User: What surface does this minibinder cover on its target, an X8 domain-containing protein from flowering plants?

Target: MVAEAVWCVSKPGVSDQALQKSLDYACGAGADCTPILQNGPCYQPNSVGSHASYAMNSYFQRKNEAGGSCDFSGTATTTSNDPSFGSCTFPATPSHYCDLH

Starting binder: MSEEEKEELRDIARQVRIGYRVIVRKRGFKPMSLKETLYEVFDPEEAERKLELIRENGMEEEFEEMLEELAEELR

Computed backbone of the complex, before any changes:
Amino acid sequence: MVAEAVWCVSKPGVSDQALQKSLDYACGAGADCTPILQNGPCYQPNSVGSHASYAMNSYFQRKNEAGGSCDFSGTATTTSNDPSFGSCTFPATPSHYCDLH
Amino acid sequence: MSEEEKEELRDIARQVRIGYRVIVRKRGFKPMSLKETLYEVFDPEEAERKLELIRENGMEEEFEEMLEELAEELR
């Protein structure tokens, strides 16, 4: 069986306030949040939801997709659909982890 | 203050919160003024415009308080 790539992204319908808290936690706890700053490749779309998805996924991948690392107080869910778009590449698997540094 | 200005101020706050954490992670903890933080997070022209927007709308104290709370969390 070939393992599929897994990402951690925001759930639909979550409040901006809850997503902001998850974004802040992820950036403080080990995510690489440089790409979602104004000049980064993941700044657009400029929304708390998109920025939180990137940050939470960066954290999730840096924890090697460990159980519980995509919980974020119920603001996040796992997906097998690559959420990358345009210039913004979401890290996947530990081997892709280093490519975003 | 217009809805557009409110949105921009919220966007500035989000970027400052992200950017300050990125700075602390890369360089270690260092207290920074609002002006210093804006110049680290944004290009110089954007930083100056955003600082002017904050001041013109009477929000400088609120942003300084946000930075003080962040500094306390990250110390």
């Amino acid at each position: 069986m070939v393992a599929e790539a897994v990402w951690c992204v925001s759930k639909p319908g979550v409040s901006d306030q809850a997503l902001q808290k998850s974004l802040d936690y992820a950036c403080g706890a080990g995510a690489d949040c440089t790409p979602i700053l104004q000049n980064g490749p993941c700044y657009q779309p400029n929304s708390v939801g998109s920025h939180a998805s990137y940050a939470m996924n960066s954290y999730f991948q840096r924890k090697n997709e460990a159980g519980g690392s995509c919980d974020f107080s119920g603001t996040a869910t796992t997906t097998s659909n690559d959420p990358s778009f345009g210039s913004c590449t979401f890290p996947a698997t530990p081997s892709h982890y280093c490519d975003l540094h | 203050m217009s809805e557009e200005e409110k949105e921009e101020l919220r966007d500035i706050a989000r970027q400052v919160r992200i950017g300050y954490r990125v700075i602390v992670r890369k360089r270690g903890f260092k207290p920074m003024s609002l002006k210093e933080t804006l110049y680290e997070v944004f290009d110089p022209e954007e930083a100056e415009r955003k600082l002017e927007l904050i001041r013109e709308n009477g929000m400088e104290e609120e942003f300084e308080e946000m930075l003080e709370e962040l500094a306390e969390e990250l110390r």

Expert: Its first helix lies across a hydrophobic patch formed by the target's Leu23, Cys33, Ile36 and Leu37, bordered by acidic Asp24 and polar Asn46 and His51. A binder loop reaches the target's Gln38 and Asn39. All structures and binding changes here are computed, not measured.

User: With that as the reference, what does R14Y/R21V do? Binder Arg14 lies against target Leu23, Ser47 and Val48 and hydrogen-bonds to Asn46 and His51, while binder Arg21 touches target Cys27 and forms a salt bridge with Asp24.

Expert: Predicted affinity falls sharply, and the model cannot place the binder reliably. Losing either arginine's polar contacts could be responsible.

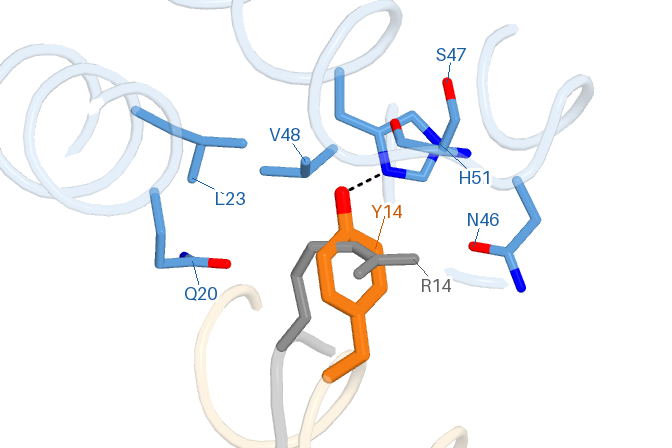
R14Y near target Leu23, Asn46 and His51, with the old side chain gray, the new one orange and target residues blue. Each close-up shows one of several predicted models, with close polar atoms joined by dashes; the description keeps to bonds found in a majority of the models.

User: What about A71M? Binder Ala71, in the fourth helix, has no consistent target contact.

Expert: Predicted affinity is essentially unchanged. Methionine also stays clear of the target, and the reference stands.

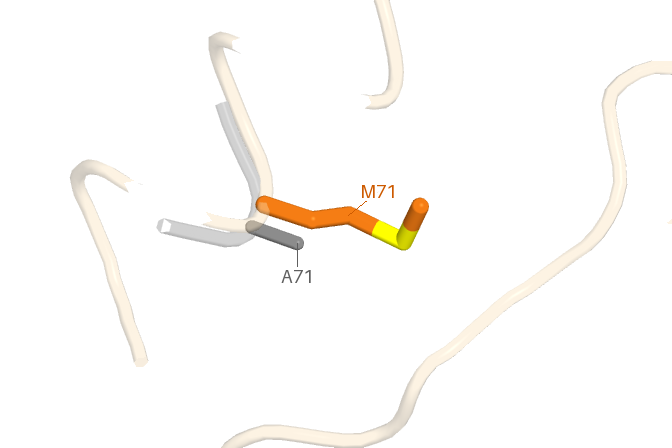
A71M, with no target residue near enough to draw.

User: And V16I/E60L? Binder Val16 in the first helix and Glu60 in the fourth both sit off the interface.

Expert: This variant outperforms in silico and becomes the reference. Neither new residue engages the target, so contacts do not explain the gain.

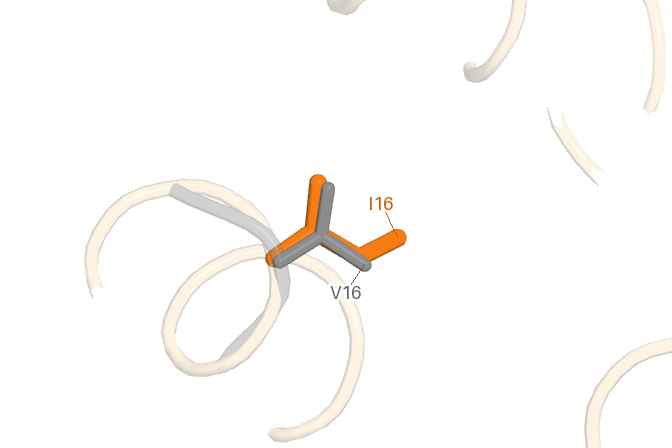
V16I, with no target residue within drawing range.

User: How does R14T/V22I fare? Binder Arg14 reaches target Asn46 and His51, and binder Val22 rests on target Cys33 and Leu37.

Expert: The modelled interface deteriorates badly. Thr14 touches target Leu23 and bonds to Gln20 instead, while Ile22 trades target Cys33 for Thr34. Binder Arg21 also loses its salt bridge. Threonine is probably too short to replace arginine, though Ile22 may contribute.

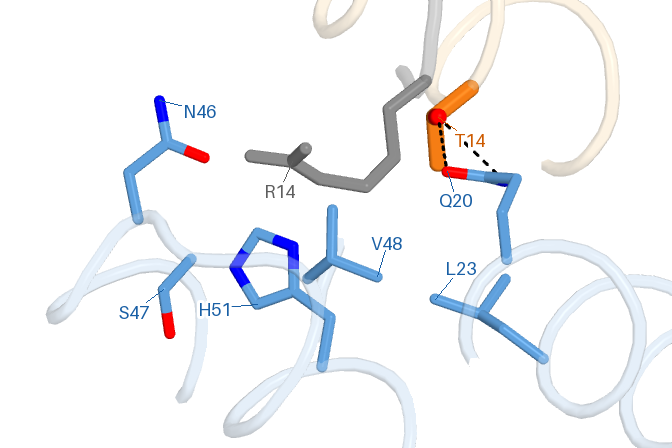
R14T among target Gln20, Leu23, Asn46 and His51.

User: What happens with R25V/D43E? Binder Arg25 lies on target Gly30, near the like-charged target Arg62, and binder Asp43 hydrogen-bonds to target Asn39.

Expert: The pair is expected to reduce affinity greatly. Glu43 keeps its bond, but Val25 only grazes target Cys27, and binder Arg14 loses target Leu23, Ser47 and His51. The helix may sit differently, although neither change is isolated.

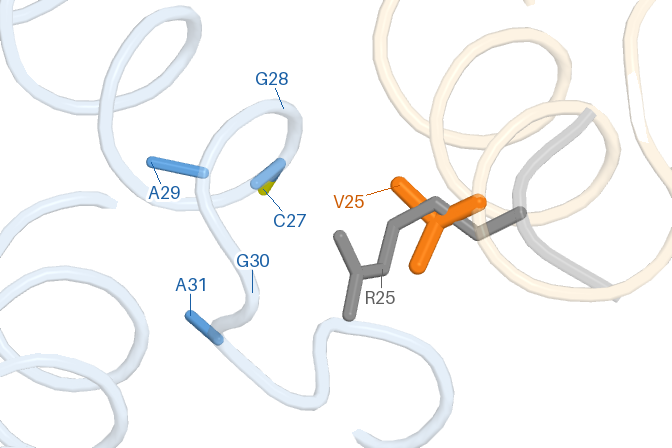
R25V beside target Cys27, Gly30 and Ala31.

User: What about R21Y, at the binder arginine that meets target Asp24 and Cys27?

Expert: It underperforms in silico. Tyrosine covers both residues and adds target Gly28, but a neutral ring cannot form the salt bridge, which likely matters more.

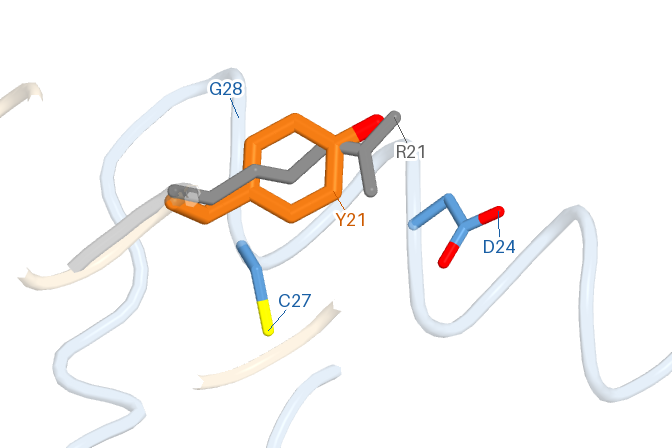
R21Y beside target Asp24, Cys27 and Gly28.

User: And V24A/E46D? Binder Val24 has no lasting target contact, and binder Glu46, in the third helix, brushes target Gln38.

Expert: Predicted affinity rises, and both changes join the reference. The new residues' contacts are much like the old ones'. Binder Arg25 no longer sits close to target Arg62, which might ease repulsion.

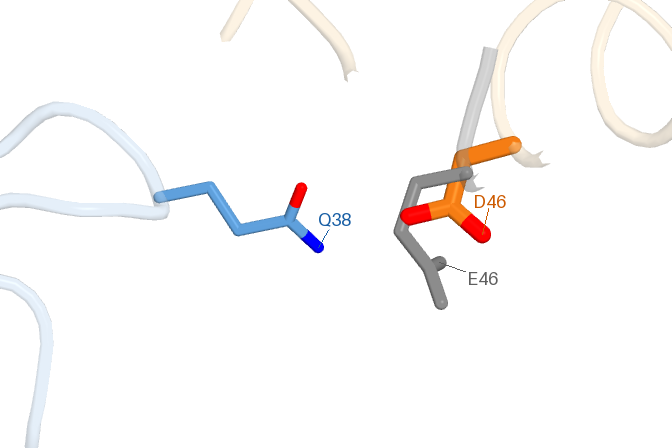
E46D near target Gln38.

User: What does I18L do? Binder Ile18 nestles among target Leu23, Cys33, Ile36 and Leu37.

Expert: It is expected to hurt severely, and no dependable binding arrangement emerges. Leucine has the same size but branches farther from the backbone, so this patch seems to select for shape as well as hydrophobicity.

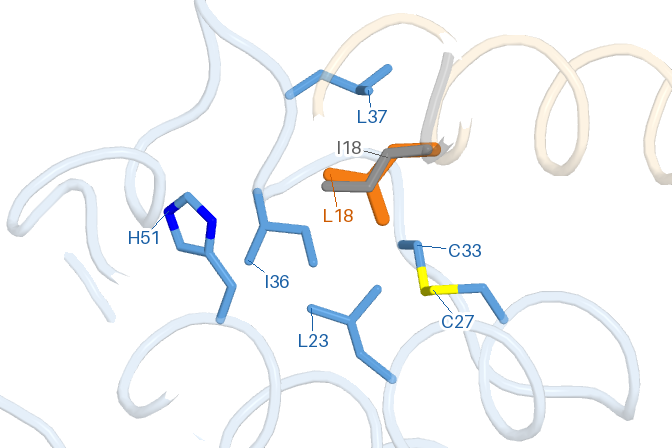
I18L amid target Leu23, Cys33, Ile36 and Leu37.

User: How about I18G/R21K, changing that same isoleucine and the binder arginine paired with target Asp24?

Expert: Predicted affinity falls steeply, and the binder's placement is uncertain. Glycine leaves the patch uncovered and tends to destabilize helices. Lysine keeps the charge, but its own effect is unknown.

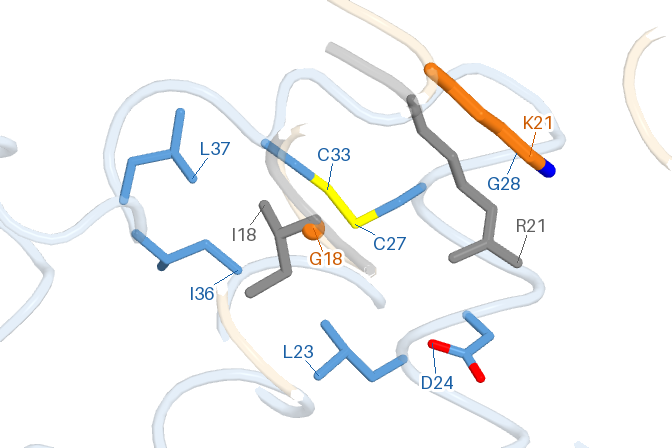
I18G/R21K overlaid on the reference's pose, near target Leu23, Asp24, Cys33 and Leu37.

User: And Q15M/R21Y? Binder Gln15 bonds to the backbone of target Ile36 and Gln38 and lies against Leu37 and Tyr43, while binder Arg21 pairs with target Asp24.

Expert: The modelled interface deteriorates. Met15 keeps target Leu37 and Tyr43 without the hydrogen bonds, and Tyr21 again gives up the salt bridge. Since R21Y is unfavorable alone, methionine need not be the cause.

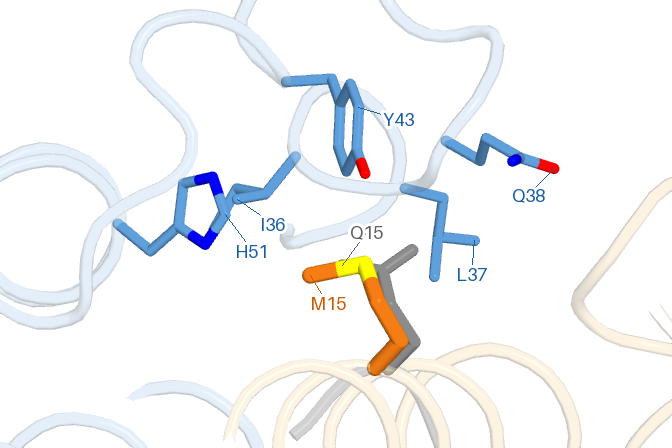
Q15M near target Ile36, Leu37, Gln38 and Tyr43.

User: What about K50S? Binder Lys50, in the third helix, just skims target Gln38.

Expert: It is expected to enhance affinity and is carried forward. Serine has no regular target contact, but binder Arg14 gains a bond to the backbone of target Asn46 and packs against His51, while binder Asp11 loses its bond to Asn46. The benefit may come indirectly, through a better-seated Arg14.

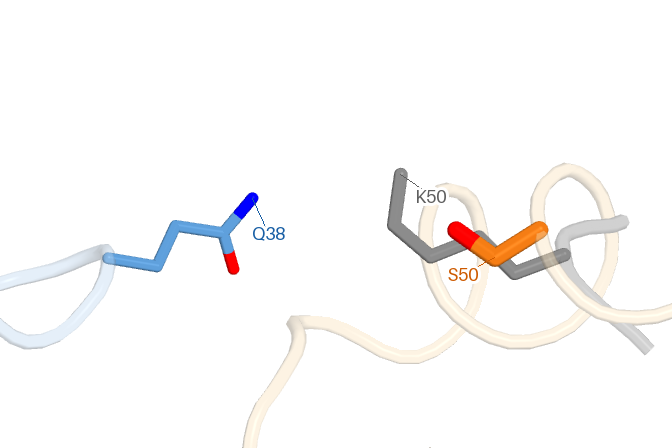
K50S near target Gln38.

User: What does D11G do, with binder Asp11 now simply resting on target Asn46?

Expert: It performs about equally in silico and is not kept. Glycine gives up the contact, which apparently contributes little.

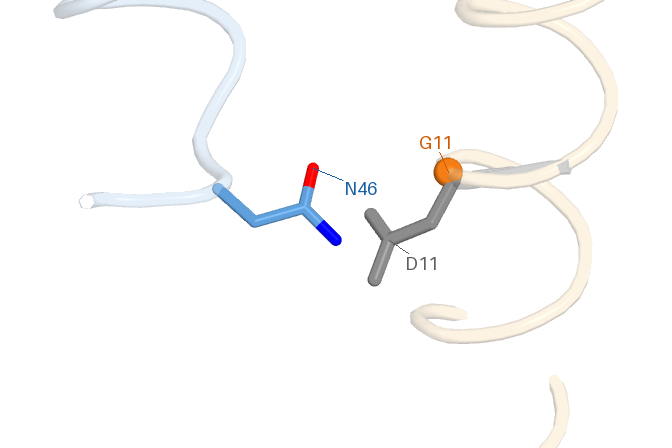
D11G beside target Asn46.

User: And Q15S, at the binder glutamine that bonds to the backbone of target Ile36 and Gln38?

Expert: Predicted affinity holds roughly level, and the reference keeps glutamine. Serine loses those bonds and only brushes target Leu37 and Tyr43. The bonds may merely repay the cost of displacing water.

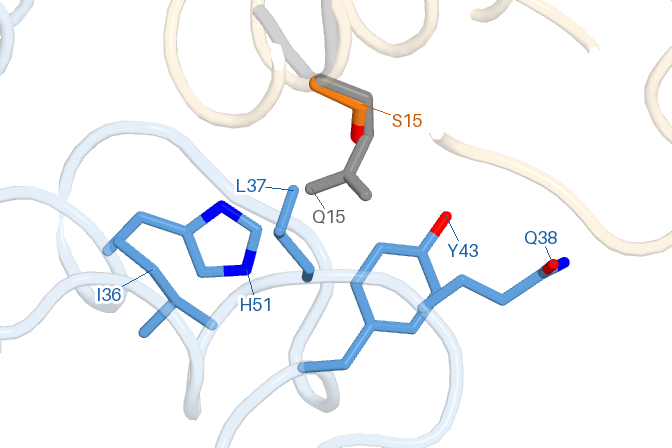
Q15S near target Ile36, Leu37, Gln38 and Tyr43.

User: How does F42L fare? Binder Phe42, in the loop, leans on target Gln38.

Expert: The modelled interface is about as good, so the reference stays. Leucine makes the same contact, suggesting that an aromatic ring is unnecessary.

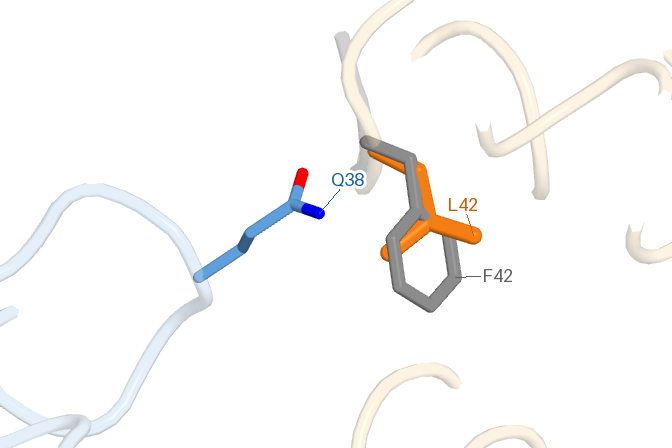
F42L beside target Gln38.

User: What about D11N/R14Q? Binder Asp11 touches target Asn46, and binder Arg14 bonds to target Asn46 and His51 while lying along Leu23, Ser47 and Val48.

Expert: Together they are expected to hurt. Asn11 bonds to target Tyr43 and Asn46. Gln14 keeps target Leu23 and His51 and adds Gln20, but loses Asn46, Ser47 and Val48. With position 11 tolerating glycine, losing arginine's reach is the likelier cause.

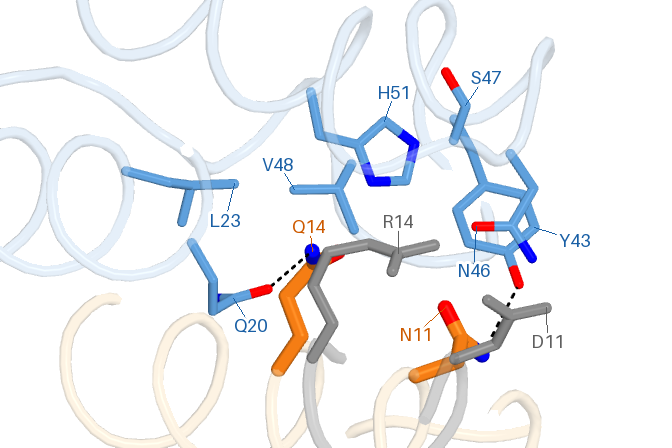
D11N/R14Q near target Gln20, Tyr43, Asn46 and His51.

User: And F42R, at the binder phenylalanine resting on target Gln38?

Expert: Predicted affinity falls. Arginine only grazes target Gln38 and Tyr43, and binder Arg14 loses its bond to the backbone of target Asn46, though binder Asp11 and Arg25 gain hydrogen bonds. A charged side chain probably packs less well here than phenylalanine or leucine.

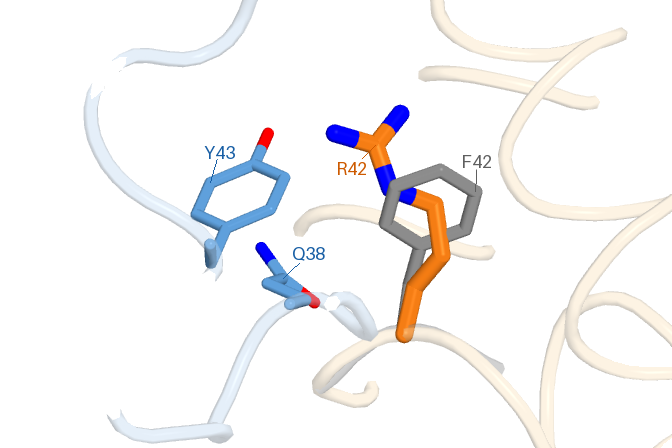
F42R near target Gln38 and Tyr43.

User: Which design comes out best overall?

Expert: The one carrying V16I/V24A/E46D/K50S/E60L far outperforms the start in silico, with a confidently predicted interface. All its changes lie outside the central contacts, and only Asp46 bonds to the target, at Gln38.

Final binder: MSEEEKEELRDIARQIRIGYRVIARKRGFKPMSLKETLYEVFDPEDAERSLELIRENGMLEEFEEMLEELAEELR

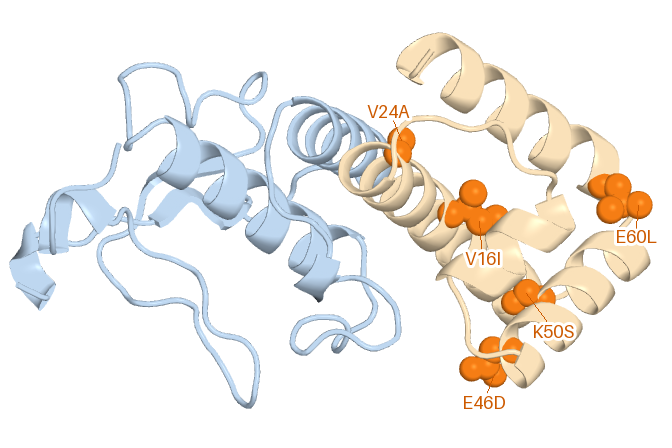
The final complex, with the target pale blue, the binder pale orange and the changed side chains as orange spheres.

User: So what does this target want from a binder?

Expert: The predictions favor isoleucine at binder position 18 on the hydrophobic patch, and arginine at 21 against target Asp24. They also favor Arg14 reaching target Asn46 and His51, with Val22, Arg25 and Asp43 retained, although those are only changed in pairs. Binder position 42 suits a hydrophobic side chain, position 50 does better with serine than lysine, and positions 11 and 15 tolerate small residues. They argue against reshaping Ile18, removing the charge at 21, replacing Arg14 or putting arginine at 42.